# Interface mutations in a minibinder against methionyl-tRNA formyltransferase

The starting design was a 79-residue minibinder that laid its β-strands against the N-terminal strand of its target, methionyl-tRNA formyltransferase from Pseudomonadota (possibly a single domain). All structures and binding effects described here were computed, not measured.

Target sequence: MRIIQITPAVDWYFKHDDTVWNVAAFGLTDEGETIGLIGAGNDGTLKTVPTRTNGAYLHRRQLTEDEILAADKKR

Starting design: DRILLRYRFRVPFRLRDANGNPVTGTVNLDIVKEPGEVVIGSFKDGDVDVNYALNDRNFFILFHDDDDIEAFRFPLPPQ

Binder V38, I40, N51, A53 and N55 lined target residues I3 to P8. Binder F60 covered target I6, P8, A24 and A25, while binder L62 met target I3 and L37. Binder D49, H64, D65 and D66 surrounded target R2, and binder A71 and R73 formed backbone hydrogen bonds with target L46 and G44. This design was the first baseline, the best design so far, on which each variant was built.

## Variant 1

Following F to I at position 60, the target was predicted to be bound far worse than by the baseline. The ring had spanned target I6, P8, A24 and A25. The variant could not be placed reliably, so its contacts could not explain the loss in this sequence background.

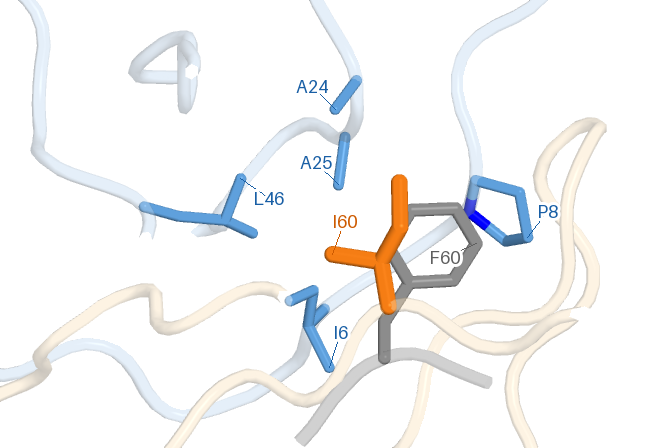
F to I at position 60, overlaid on the baseline pose, with the old side chain gray, the new orange, and target I6, P8, A24, A25 and L46 blue. Only one of the repeated predictions is pictured each time, with dashes for its possible hydrogen bonds; the text follows the consensus of the predictions, so the two can differ.

## Variant 2

The modelled interface after H to Y at position 64 was far less stable. Histidine had rested against target R2 and I3, hydrogen-bonding to the latter's backbone. No dependable pose emerged; tyrosine may have been too large to preserve that bond.

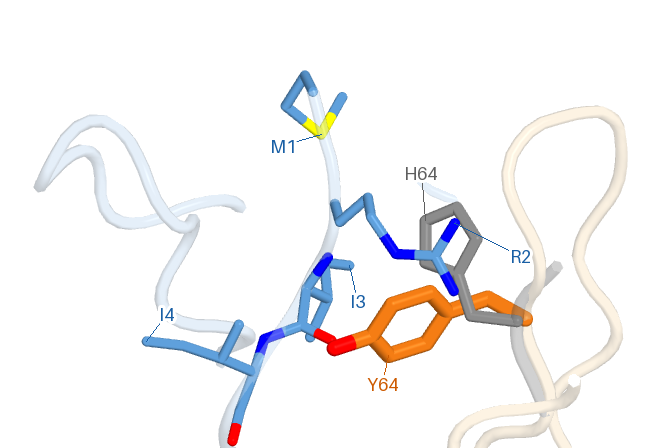
H to Y at position 64, overlaid on the baseline pose beside target M1 to I4.

## Variant 3

With I to M at position 40 and L to F at position 62, the baseline was expected to be much the better binder. The original residues had contacted target Q5 and T7, and target I3 and L37, respectively. The variant's placement was uncertain, and neither mutation could be singled out.

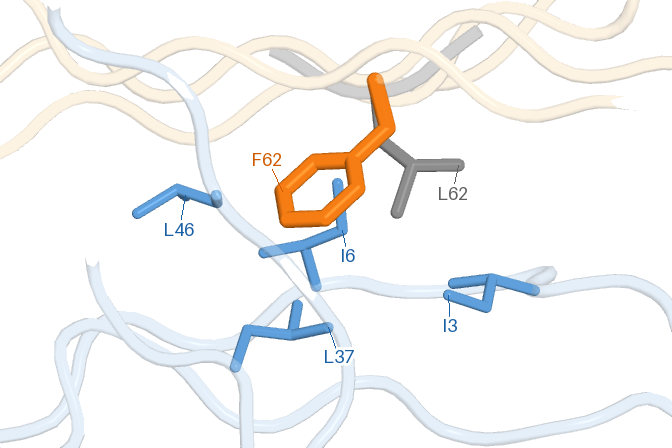
L to F at position 62, near target I3, I6, L37 and L46.

## Variant 4

A to L at position 53 was predicted to leave the binder far less able to bind. Alanine had fitted against target I6, T7 and P8, whereas leucine reached only the proline. Binder V38 and I40 lost their packing, although binder I69 and F72 gained some. The extra bulk probably shifted the sheet.

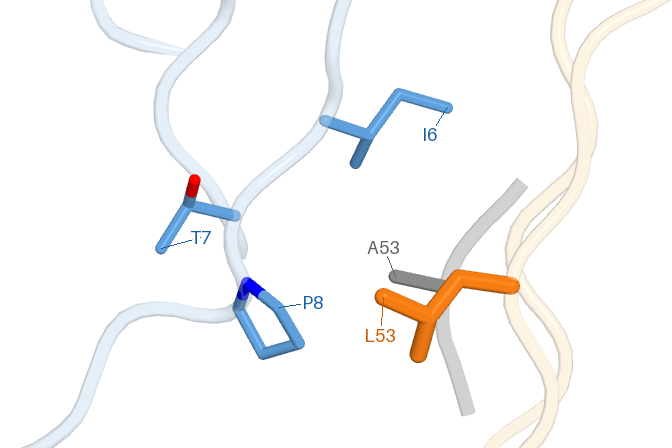
A to L at position 53, near target I6, T7 and P8.

## Variant 5

Following I to L at position 69, predicted binding was far better. Isoleucine had only grazed target I3 and T48, while leucine settled against target I3, perhaps because branching farther from the backbone suited this hydrophobic neighbour. This variant became the baseline.

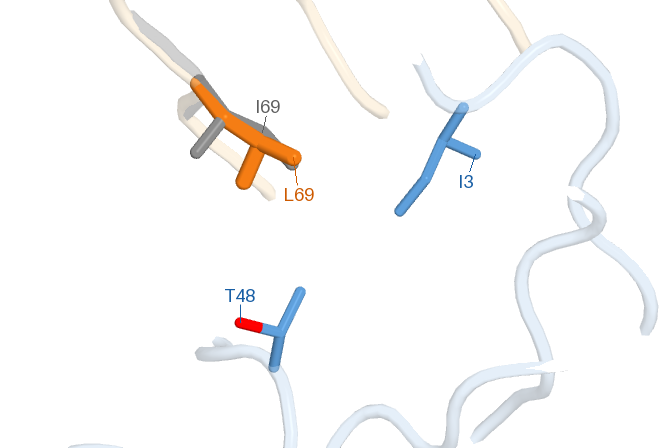
I to L at position 69, near target I3 and T48.

## Variant 6

The computed interface after V to M at position 38 was less stable. Both residues contacted target P8, but binder N55 lost its own contact with that proline. The longer methionine may have disturbed the neighbouring loop.

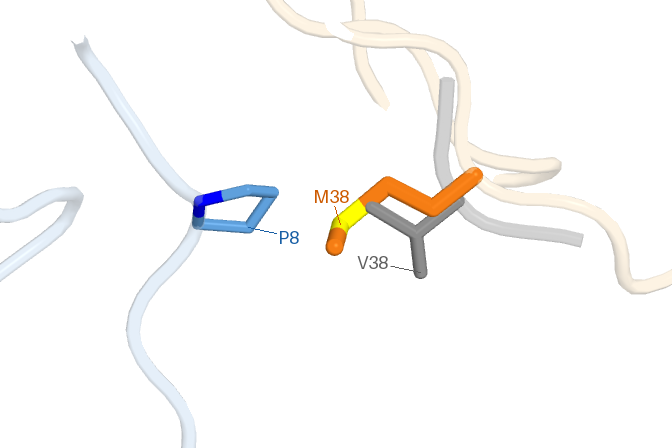
V to M at position 38, near target P8.

## Variant 7

With A to G at position 71, the baseline remained by far the better predicted binder. Glycine kept the backbone hydrogen bond to target L46 but lost the packing against it. Binder N55, F60 and L62 also lost contacts, and new hydrogen bonds elsewhere did not compensate. Removing the methyl group probably loosened the strand.

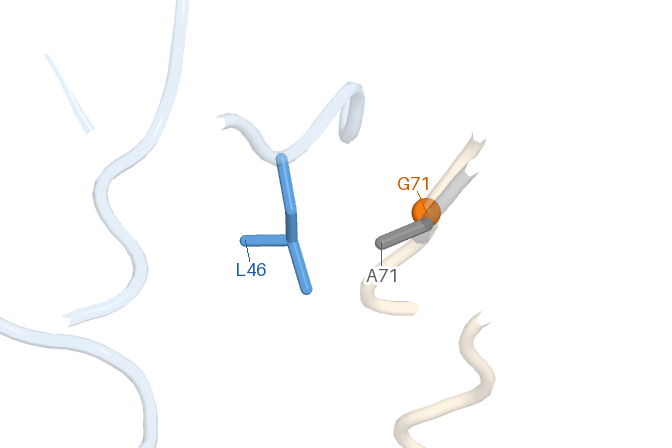
A to G at position 71, near target L46.

## Variant 8

I to L at position 40 with F to L at position 72 was expected to weaken binding greatly. Binder L40 kept target T7 but lost target Q5, and binder L72 merely brushed target T45, where the ring had rested. Binder L62 also left target L37. Either mutation could have been responsible.

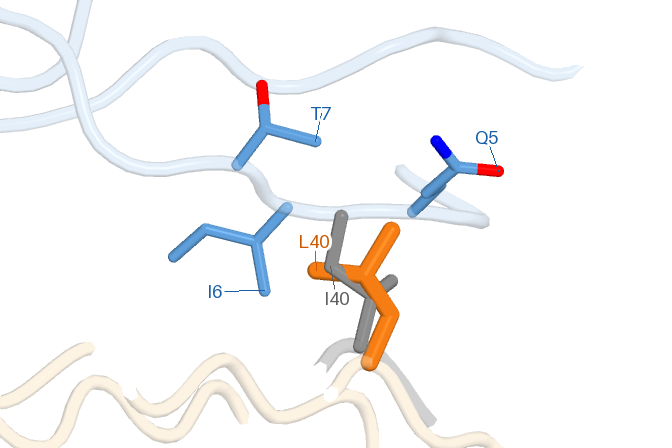
I to L at position 40, near target Q5, I6 and T7.

## Variant 9

Following I to M at position 40 and D to L at position 65, predicted binding was far worse. Binder I40 had covered target Q5 and T7, and the backbone of binder D65 had hydrogen-bonded to target R2. As in variant 3, no reliable pose emerged, casting suspicion on the shared methionine without isolating it.

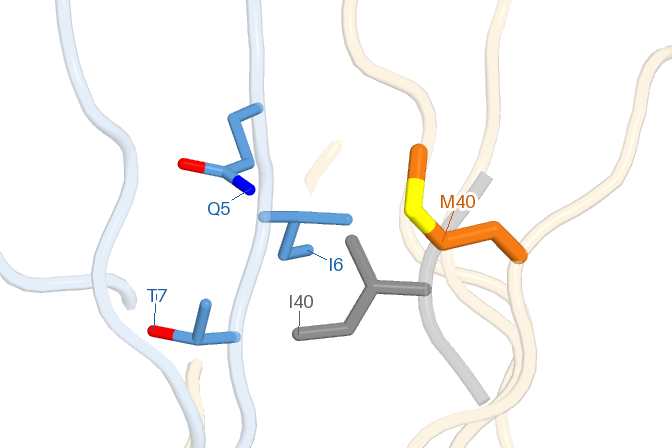
I to M at position 40, overlaid on the baseline pose beside target Q5, I6 and T7.

## Variant 10

The modelled interface after D to E at position 49 and A to F at position 53 was far less stable. Aspartate had formed a salt bridge with target R2, and alanine had sat against target I6 to P8. The new pose was uncertain. Glutamate preserves the charge, so crowding by phenylalanine seemed the likelier cause, consistent with variant 4.

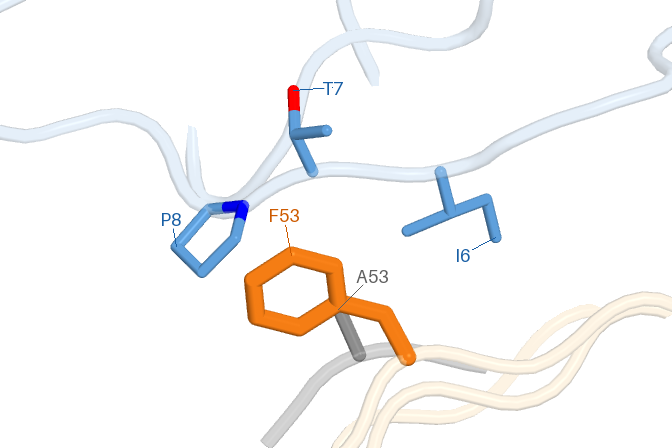
A to F at position 53, near target I6, T7 and P8.

## Variant 11

With H to Q at position 64, the baseline was predicted to be outperformed. Glutamine retained the packing against target R2 and the hydrogen bond to the target I3 backbone, but not histidine's other contacts. Binder N51 and L62 gained packing against target I6 as binder F60 lost it, and binder L69 eased away from target I3. The flexible amide may have made its bond with less strain. This variant became the baseline.

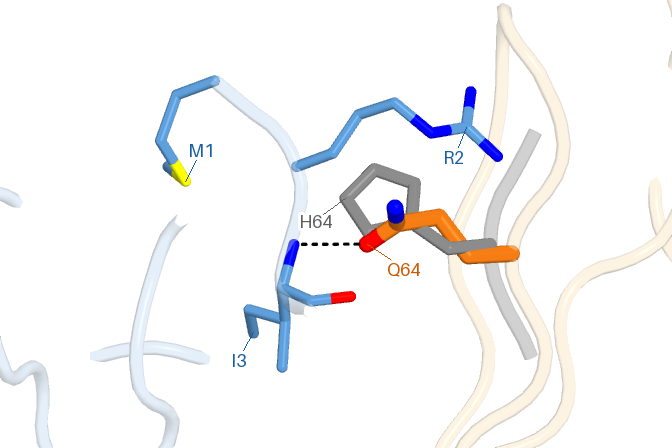
H to Q at position 64, near target M1, R2 and I3.

## Variant 12

D to H at position 66 was expected to leave the binder about as able to bind. The salt bridge to target R2 disappeared and histidine found no lasting partner, while binder Q64 gained a hydrogen bond to the target M1 backbone. The bridge appeared dispensable, perhaps because binder D49 also paired with that arginine. The mutation was not kept.

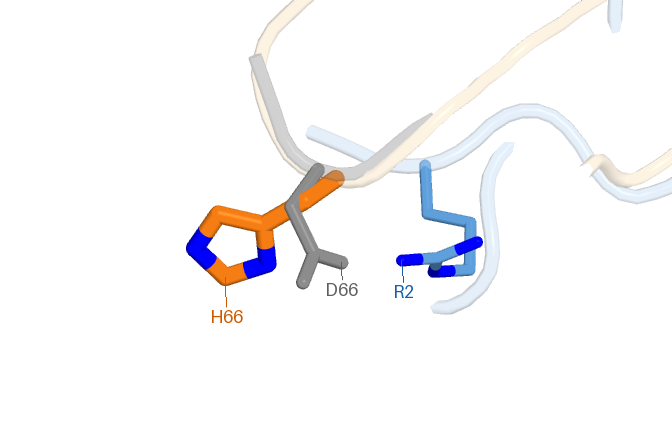
D to H at position 66, near target R2.

## Variant 13

Following F to E at position 60, computed binding was far worse. Phenylalanine had covered target P8, A24 and A25. No trustworthy pose was obtained, but burying a carboxylate against this nonpolar patch would probably be costly.

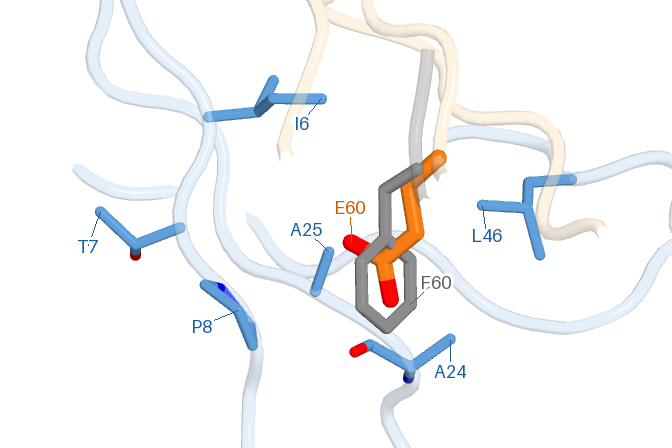
F to E at position 60, overlaid on the baseline pose beside target I6, P8, A24 and A25.

## Variant 14

The predicted interface after L to H at position 69 was far less stable. Leucine had only skimmed target I3 and T48 in this baseline; histidine made no persistent contact, and binder L62 lost target L37. Leucine may therefore have supported the surrounding hydrophobic packing.

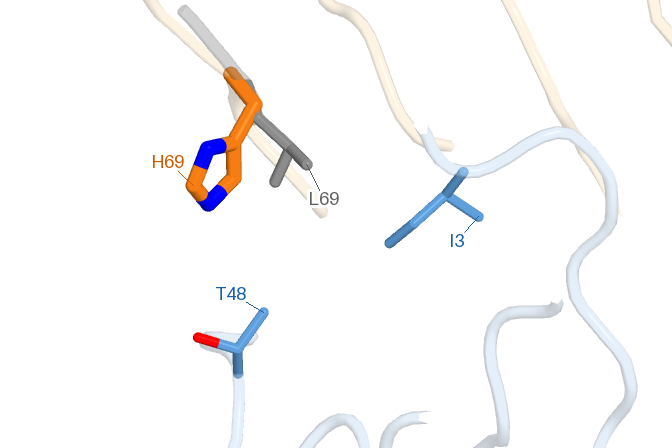
L to H at position 69, near target I3 and T48.

## Variant 15

With F to I at position 60 and D to K at position 65, the baseline was expected to be surpassed as a binder. Isoleucine kept target P8 and A25 and exchanged target A24 for I6. Lysine scarcely reached target R2, which lost its bonds to binder positions 65 and 66. Binder Q64, F72 and R73 gained packing against target I3, T45 and A24, respectively.

The same isoleucine had fared far worse in variant 1, so its effect apparently depended on binder K65, Q64 or L69. Neither new mutation could be credited alone, and both entered the baseline.

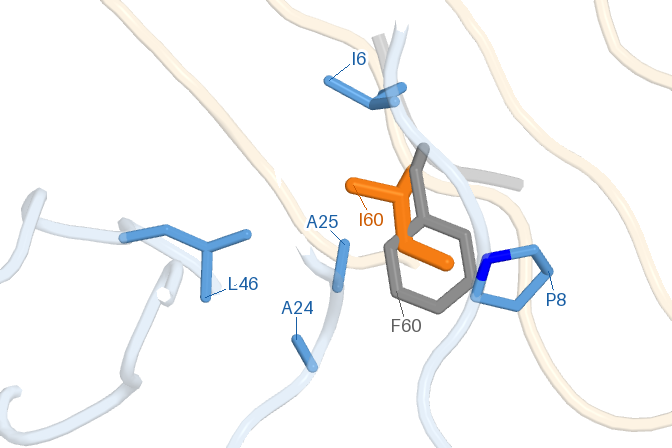
F to I at position 60, near target I6, P8, A24 and A25.

## Variant 16

I to Y at position 40 was predicted to leave the binder far less able to bind. Contact moved from target Q5 and T7 to target I6 and T7, and binder A53 lost target T7. As with leucine and methionine, the absence of isoleucine's compact β-branched shape may have mattered.

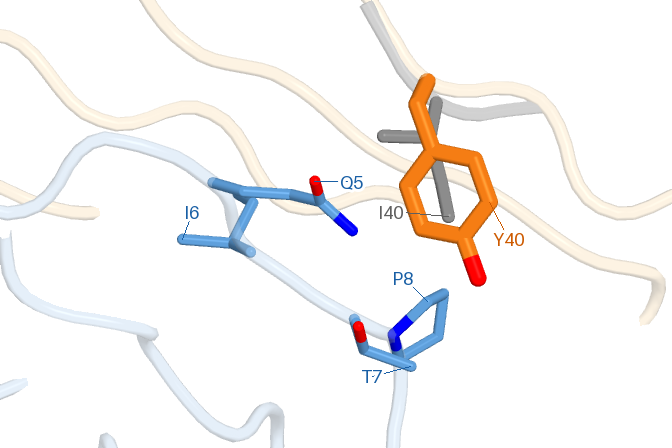
I to Y at position 40, near target Q5 to P8.

## Variant 17

Following Y to D at position 52 and Q to H at position 64, predicted binding was far worse. Tyrosine had lightly touched target I6, while glutamine had packed against target I3 and bonded to its backbone. The variant had no reliable pose, although earlier baselines had accommodated this histidine.

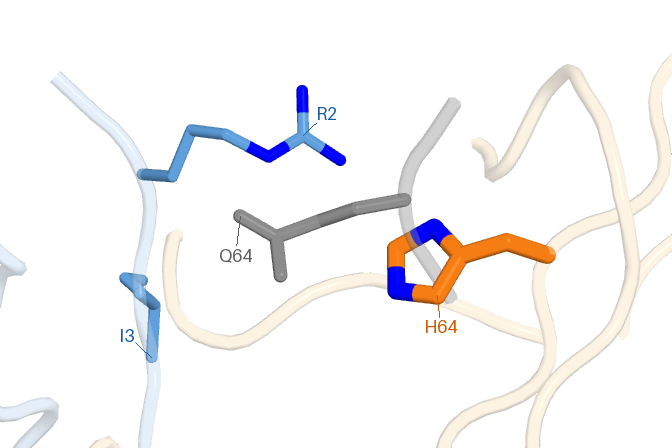
Q to H at position 64, overlaid on the baseline pose beside target R2 and I3.

## Variant 18

The modelled interface after Y to D at position 52 alone was far less stable. Placement was again uncertain, so this mutation could account for the preceding result. Tyrosine's marginal contact with target I6 did not explain the loss; aspartate, a poor strand former, may have destabilised the binder's sheet.

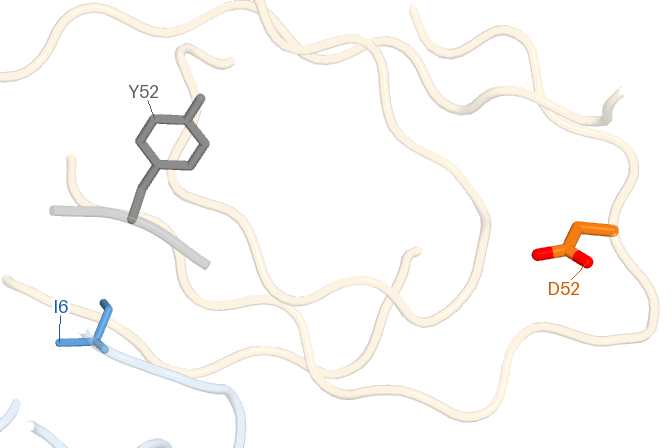
Y to D at position 52, overlaid on the baseline pose beside target I6.

## Final design and target preferences

Variant 15 was the best overall, carrying binder I60, Q64, K65 and L69. It had a confidently modelled interface and was predicted to bind far better than the starting design.

Final design: DRILLRYRFRVPFRLRDANGNPVTGTVNLDIVKEPGEVVIGSFKDGDVDVNYALNDRNFIILFQKDDDLEAFRFPLPPQ

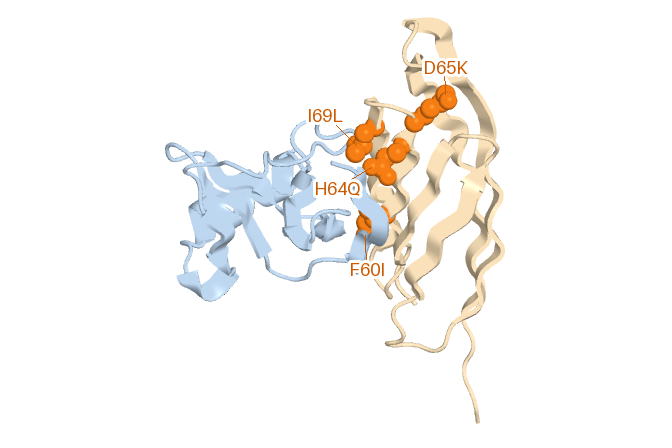
The final complex, with the target pale blue, the binder pale orange and side chains that differ from the start as orange spheres.

The predictions favored compact binder side chains along target Q5 to P8: valine at 38, isoleucine at 40 and alanine at 53. The hydrophobic surface around target I3, I6, A25 and L37 suited leucine at binder positions 62 and 69 and, depending on context, phenylalanine or isoleucine at 60. Glutamine was preferred at binder position 64, bonding to the target I3 backbone, and one salt bridge from binder D49 to target R2 appeared sufficient. Binder A71, F72 and R73 held the target loop from G44 to L46 through backbone bonds and packing.

On the binder, the predictions argued against added bulk at 38, 40, 53 or 64, negative charge at 52 or 60, histidine at 69 and glycine at 71.